Biochemist: The target is the LexA DNA binding domain-containing protein from Eubacteriales: MQKHPPRNHEKRIQIMEYMLNFATEQGRQPSVREIGIAAGLQSTSTTAGYLKRMVNEGLLAKSEKAKRSYFVTGYAAEMLRGKAS

The starting nanobody, numbered sequentially along its chain, is: QVQLVESGGGLVQAGGSLRLSCAASGSTFSNNNMGWYRQAPGKQRDFLAVILRGGTTYYADSVKGRFTISRDNAKNTAYLQMNSLKVEDTAVYYCAAHVVTGNERTYWGQGTQVTVSS

The two are predicted to dock like this:
């Protein structure tokens, strides 16, 4: 019996938590490929699609200094940690 | 610029309910993610809930199942329905507008007091 895939809401949280932890531990933002592997996504194209939608939703922003570099927005980080900014 | 006005705060008995409203003006409301936060005396401001411009919601674990955020784009208003209130929910509640077009920016209301008595 096949289980349903994770809902988009849960995947978005997984991605943001990964990105925040990665940035803390590595001192840089993760690449699209690193995000895709961590989130169990099948291709960098699929991963880029998720990230673009999350930018449009305001959960992520694109870095103006580094191409294809994304980061969790300040309010979204606070949303995950339960803190106000 | 965005102006936010909270209303609906007050005194309520534990176990009761309140509905907060946040009327927004100054920018296109439908482009904003709307959030609710609170701050008790001597504590940092806490995130409670956000509703994205597409309608998706996220909640802090402490209020999930008790609080419901919603929005009405025609009225430029966000709401926070608070049920099963506890004394520890006593705080100043703030509405926030998170502008997602262009540079990221957050606008805050002045807050409304919610006091939950036992």
């Amino acid at each position: 019996m096949q289980k349903h895939p994770p809902r988009n809401h849960e995947k978005r949280i997984q991605i943001m938590e990964y990105m925040l932890n990665f940035a803390t531990e590595q001192g840089r933002q993760p690449s699209v490929r690193e995000i895709g592997i961590a989130a169990g996504l099948q291709s960098t194209s699929t991963t880029a699609g998720y990230l673009k939608r999350m930018v449009n939703e305001g959960l992520l922003a694109k870095s103006e200094k580094a191409k294809r570099s994304y980061f969790v927005t300040g309010y979204a980080a606070e949303m995950l940690r339960g803190k106000a900014s | 610029q965005v102006q936010l006005v909270e209303s609906g705060g007050g005194l309520v008995q534990a176990g009761g309910s309140l509905r907060l409203s946040c009327a927004a003006s100054g920018s296109t409301f439908s482009n904003n993610n709307m959030g609710w936060y609170r701050q008790a005396p001597g504590k940092q401001r806490d995130f409670l809930a956000v509703i994205l411009r597409g309608g998706t919601t996220y909640y802090a674990d402490s209020v999930k199942g008790r609080f419901t955020i919603s929005r009405d784009n025609a009225k430029n208003t966000a709401y926070l329905q608070m049920n099963s209130l506890k004394v520890e929910d006593t705080a100043v509640y703030y509405c926030a507008a998170h502008v997602v077009t262009g540079n990221e920016r957050t606008y805050w209301g002045q807050g409304t007091q919610v006091t939950v008595s036992s």

Structural biologist: Every structure and binding outcome here is a model's prediction, not a measurement.

Biochemist: The first trial swaps T56L in the binder's CDR2 and V100T in CDR3. T56 only grazes the target's H9, and V100 rests against its G58. What happens?

Structural biologist: The pair is a better predicted binder and becomes the incumbent. L56 lies against the target's H9 and R12, while T100 keeps G58 and adds Y75. Binder T57 and E104 gain backbone hydrogen bonds with H9 and Y75, respectively. Leucine's longer reach may help, but neither swap can take sole credit.

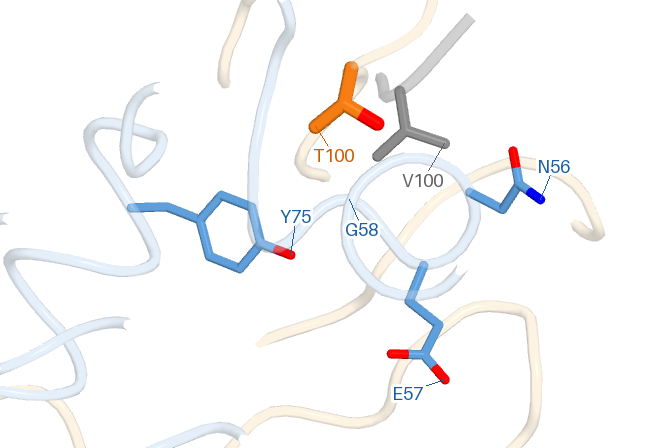
V100T is shown near the target's G58 and Y75, with the old side chain gray, the new one orange and target residues blue. Each close-up shows one of several predicted models, with close polar atoms joined by dashes; the description keeps to bonds found in a majority of the models.

Biochemist: Next come Y58R and E104R. Y58, in CDR2, contacts the target's H9, I13, L59 and M79. E104, in CDR3, touches its T73 and hydrogen-bonds to the backbone of G74 and Y75.

Structural biologist: This comes out far behind in the prediction, with no reliable binding geometry. Arginine probably suits neither the largely greasy patch nor backbone that was accommodating a carboxylate.

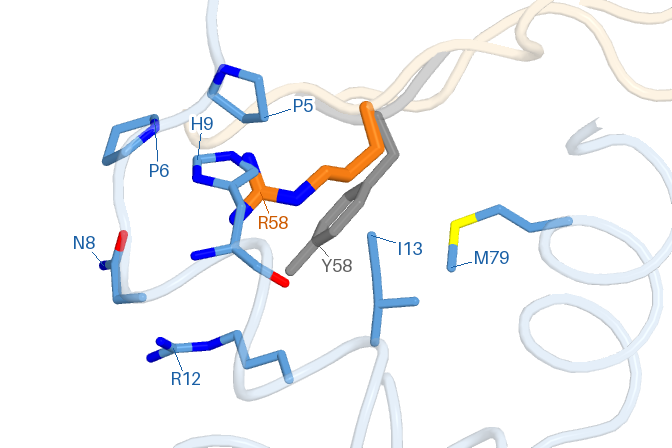
Y58R is overlaid on the earlier pose, near the target's H9, R12, I13 and M79.

Biochemist: What about T57Y with H98V? T57 bonds through its backbone to the target's H9, and H98, in CDR3, leans on its Y75.

Structural biologist: That is a much poorer predicted binder, and its placement is uncertain. Losing histidine's ring beside Y75 could matter, as could the added bulk at 57.

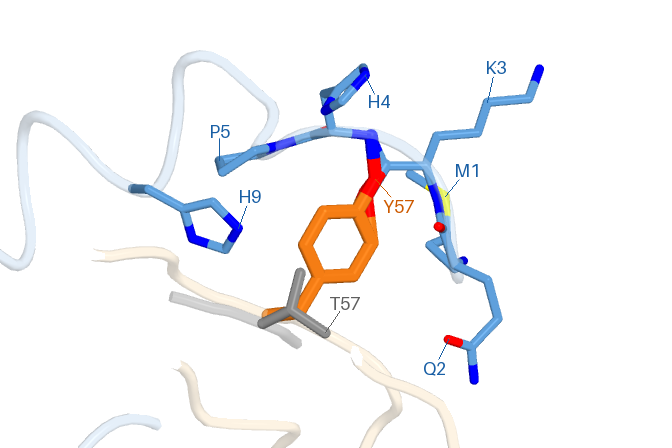
T57Y is shown with the target's H4, P5 and H9.

Biochemist: And Y58F alone, at the tyrosine touching the target's H9, I13, L59 and M79?

Structural biologist: It comes out ahead in the prediction and is kept. F58 touches the same residues, so the contacts alone don't explain the gain. Plausibly, the ring fits while the hydroxyl is costly to bury in such a nonpolar patch.

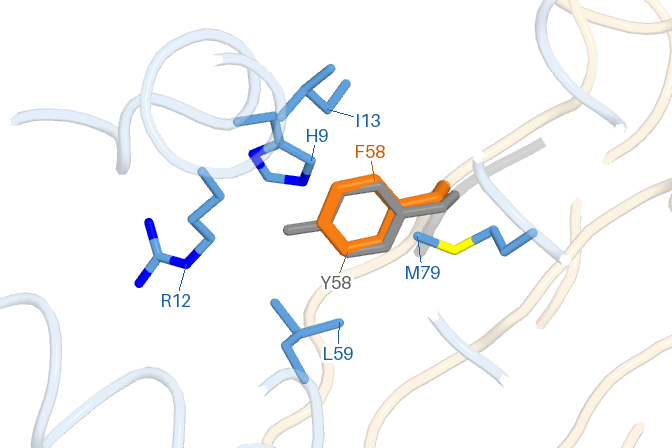
Y58F is shown among the target's H9, I13, L59 and M79.

Biochemist: Now L56R, replacing the leucine against the target's H9 and R12.

Structural biologist: It falls far behind in the prediction, without a dependable pose. A positive charge beside the target's R12 is a likely liability.

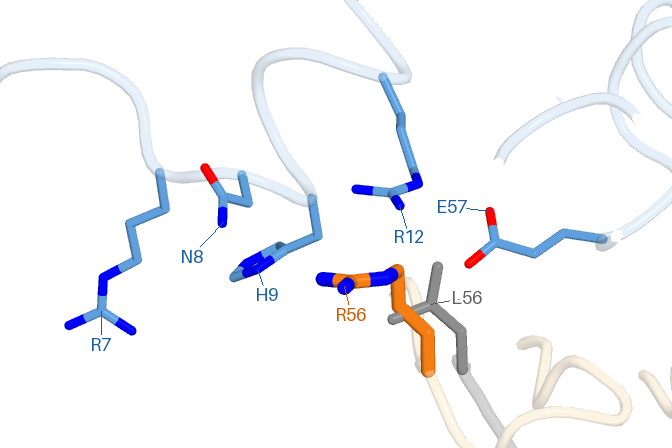
L56R is shown near the target's H9 and R12.

Biochemist: Then T57I and F58M. T57 has its backbone bond to the target's H9, and F58 covers H9, I13, L59 and M79.

Structural biologist: The result is a far poorer predicted binder that cannot be placed with confidence. Methionine is hydrophobic but may be too flexible to stand in for a flat ring. The isoleucine could also be responsible.

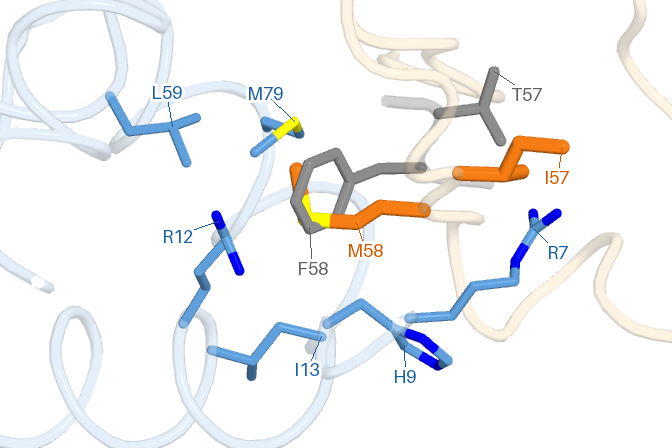
F58M and T57I are shown with the target's H9, I13, L59 and M79.

Biochemist: How do T57S and F58S fare, starting from those same contacts?

Structural biologist: They come out far behind in the prediction, with the docking unresolved. Serine at 58 would leave much of the hydrophobic patch uncovered, though the swap at 57 may contribute.

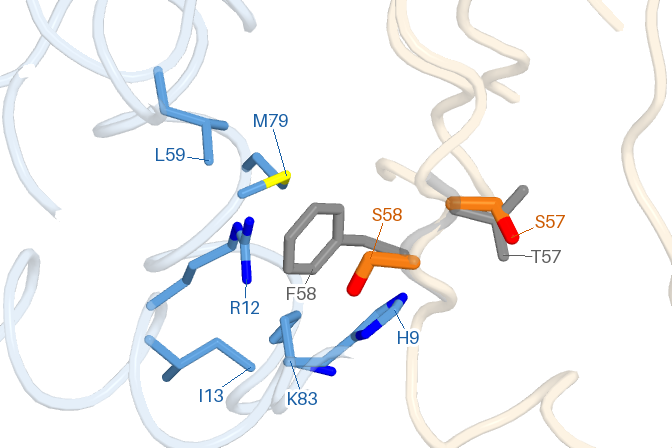
F58S and T57S are overlaid on the earlier pose, near the target's H9, I13, L59 and M79.

Biochemist: In CDR1, take N33S. The asparagine hydrogen-bonds to the target's E57 backbone and to Y75, which it also presses against.

Structural biologist: This is a better predicted binder and the new incumbent. S33 preserves all those interactions. Meanwhile binder R53 gains a hydrogen bond to the target's V55 backbone, and T100 reaches its T73. The shorter side chain may let the neighbouring loops settle closer.

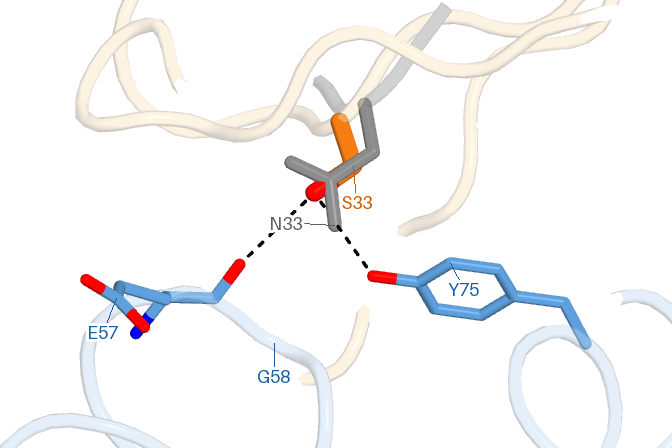
N33S is shown with the target's E57, G58 and Y75.

Biochemist: What does H98I do, where the histidine meets the target's Y75?

Structural biologist: It drops far behind in the prediction, and no convincing complex emerges. This swap stands alone, so it suggests that a branched hydrocarbon cannot replace histidine's flat, polar ring against the tyrosine.

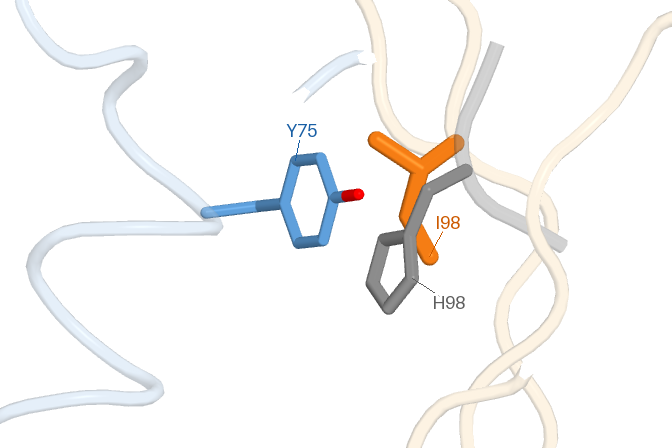
H98I is shown beside the target's Y75.

Biochemist: Consider L56E, at the leucine touching the target's H9 and R12.

Structural biologist: It makes a much poorer predicted binder, with no trustworthy pose. Pairing with R12 looks attractive on paper, but both charges have now fared badly here. Leucine's value probably lies in nonpolar contact with the histidine ring and the arginine's stem.

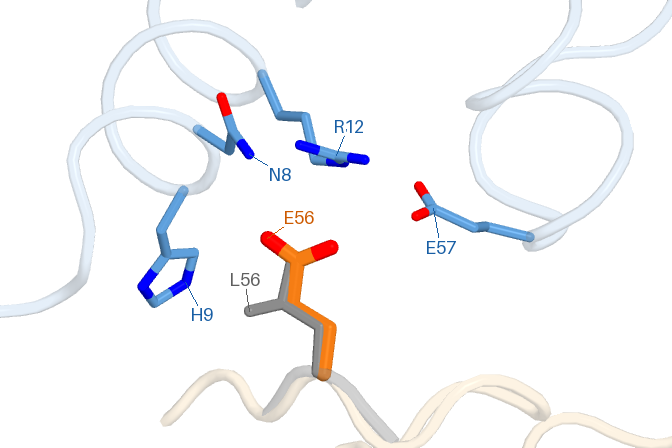
L56E is overlaid on the earlier pose, near the target's H9 and R12.

Biochemist: Next, R53K with F58G. R53, in CDR2, hydrogen-bonds to the backbone of the target's V55 and N56, and F58 sits on H9, I13, L59 and M79.

Structural biologist: Together they come out far behind in the prediction, and the binding mode is unclear. Glycine removes the whole ring, while lysine lacks arginine's spread of hydrogen-bond donors. Either might be enough.

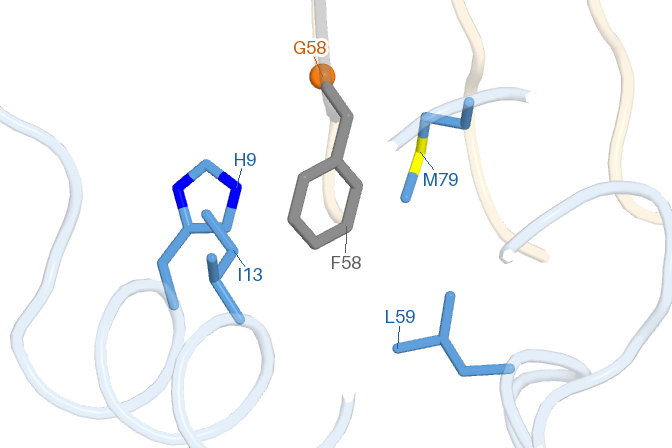
F58G is overlaid on the earlier pose, near the target's H9, I13, L59 and M79.

Biochemist: And S33R? The serine bonds to the target's E57 backbone and both bonds to and touches Y75.

Structural biologist: That is a far poorer predicted binder, lacking a settled position. Arginine is probably too long for a site where asparagine and serine fit.

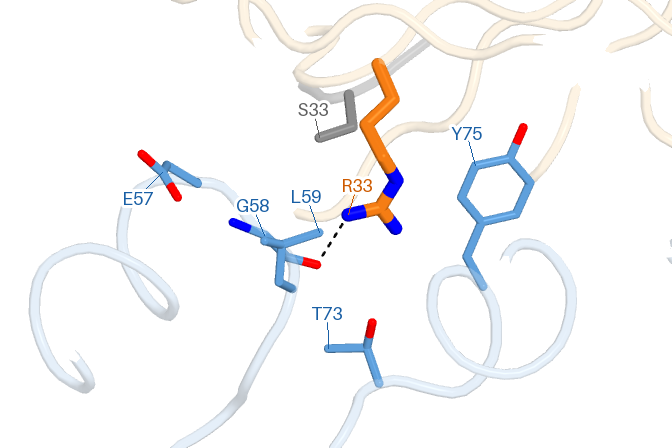
S33R is shown near the target's E57, L59 and Y75.

Biochemist: What about R53E, changing the arginine that bonds to the target's V55 and N56 backbone?

Structural biologist: It lands far behind in the prediction and gives no credible pose. Backbone carbonyls at a helix end favor donors and positive charge, and glutamate offers neither, which likely explains the loss.

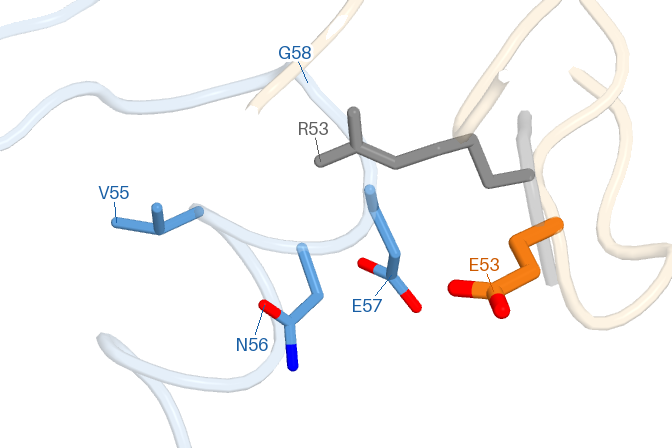
R53E is shown with the target's V55, N56 and E57.

Biochemist: Now S33T and Y59I. S33 engages the target's E57 backbone and Y75, while Y59, in CDR2, makes a backbone hydrogen bond to its K83.

Structural biologist: The pair comes out ahead in the prediction and takes over as incumbent. T33 still touches and bonds to Y75 but gives up E57, and I59 has no persistent target contact. Binder V50 now meets Y75, and binder D61 meets K83. These new contacts may outweigh the lost bonds, but I can't say which swap is responsible.

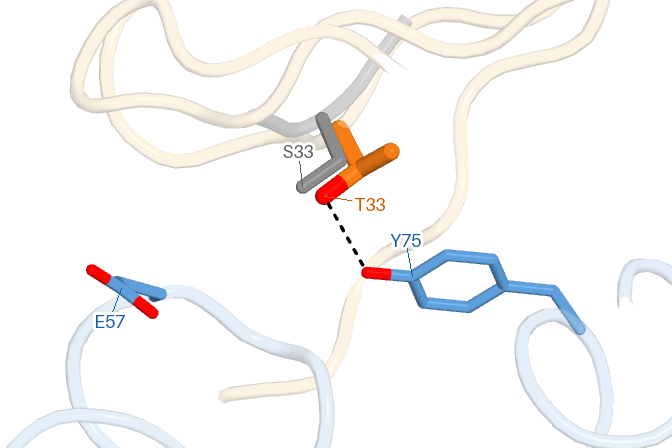
S33T is shown with the target's E57 and Y75.

Biochemist: How about L56H, again replacing the leucine on the target's H9 and R12?

Structural biologist: It is a much poorer predicted binder, and the model cannot dock it reliably. Histidine is roughly leucine's size but polar and flat, which again points to a preference for aliphatic contact.

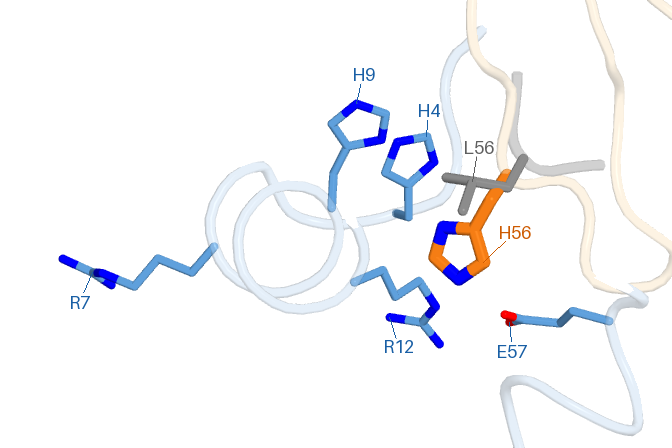
L56H is shown near the target's H9 and R12.

Biochemist: Take L52W with L56A. L52, in CDR2, touches the target's L59, and L56 touches its H9 and R12.

Structural biologist: These finish far behind in the prediction, with the arrangement left in doubt. Tryptophan may crowd its site and alanine may fall short of its partners, but the effects can't be separated.

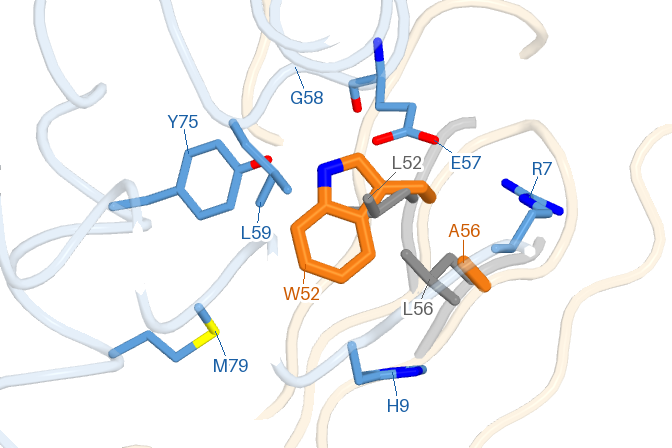
L52W and L56A are overlaid on the earlier pose, near the target's H9, L59 and Y75.

Biochemist: And E104S? The glutamate touches the target's T73 and bonds to the backbone of G74 and Y75.

Structural biologist: It is a far poorer predicted binder. S104 makes no lasting contact with the target, and binder V50 loses Y75, although binder L56 picks up the target's P6. Serine seems too short to reach the backbone amides at the start of that helix, a natural site for a carboxylate.

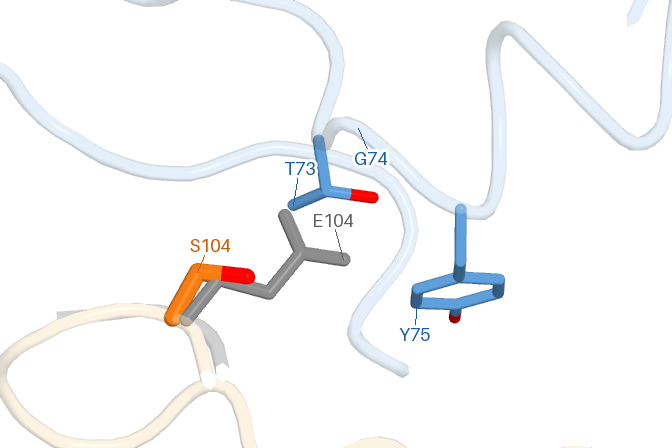
E104S is shown with the target's T73, G74 and Y75.

Biochemist: What of E104Y, replacing that same glutamate at the target's T73, G74 and Y75?

Structural biologist: It comes out far behind in the prediction, with no secure placement. Tyrosine has length but no carboxylate, so reach alone is apparently insufficient.

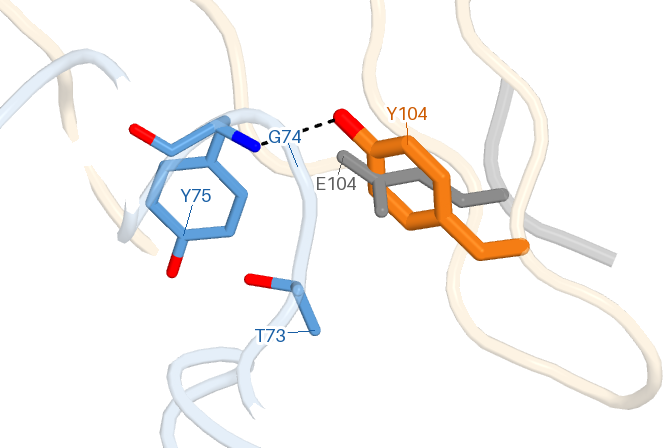
E104Y is shown near the target's T73, G74 and Y75.

Biochemist: Which design is best overall?

Structural biologist: The incumbent carrying N33T, T56L, Y58F, Y59I and V100T. It is a far better predicted binder than the start, with a confidently modelled interface: QVQLVESGGGLVQAGGSLRLSCAASGSTFSNNTMGWYRQAPGKQRDFLAVILRGGLTFIADSVKGRFTISRDNAKNTAYLQMNSLKVEDTAVYYCAAHVTTGNERTYWGQGTQVTVSS

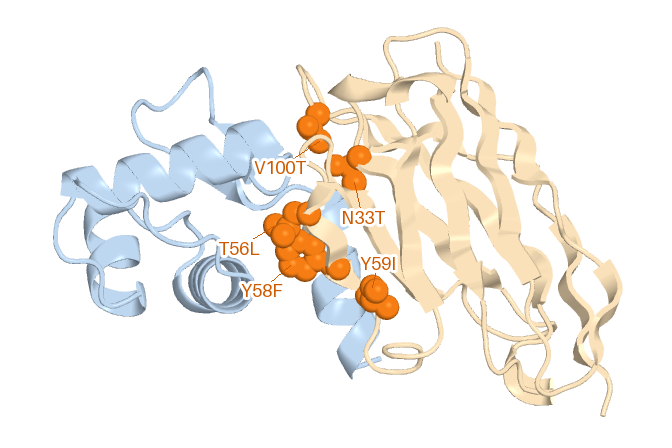
The whole final complex is shown with the target pale blue, the binder pale orange and side chains that differ from the start as orange spheres.

Biochemist: So what does this target want from a binder?

Structural biologist: The predictions favor nonpolar packing from CDR2: phenylalanine at 58 over the target's H9, I13, L59 and M79, and leucine at 56 against H9 and R12. Binder L52 and F47 add contacts with the target's L59 and M79, respectively. Around the target's Y75, the predictions favor a small hydroxyl side chain at binder position 33 and histidine at 98, accompanied by V50 and T100. They also favor two side chains matched to target backbone: arginine at 53 for V55 and N56, and glutamate at 104 for G74 and Y75.

They argue against charge or histidine at 56, arginine at 33, isoleucine at 98, an acid at 53 and loss of the carboxylate at 104. Every variant that removes the ring at 58 or replaces T57 also fares badly, though always alongside another swap, so those cautions are less certain.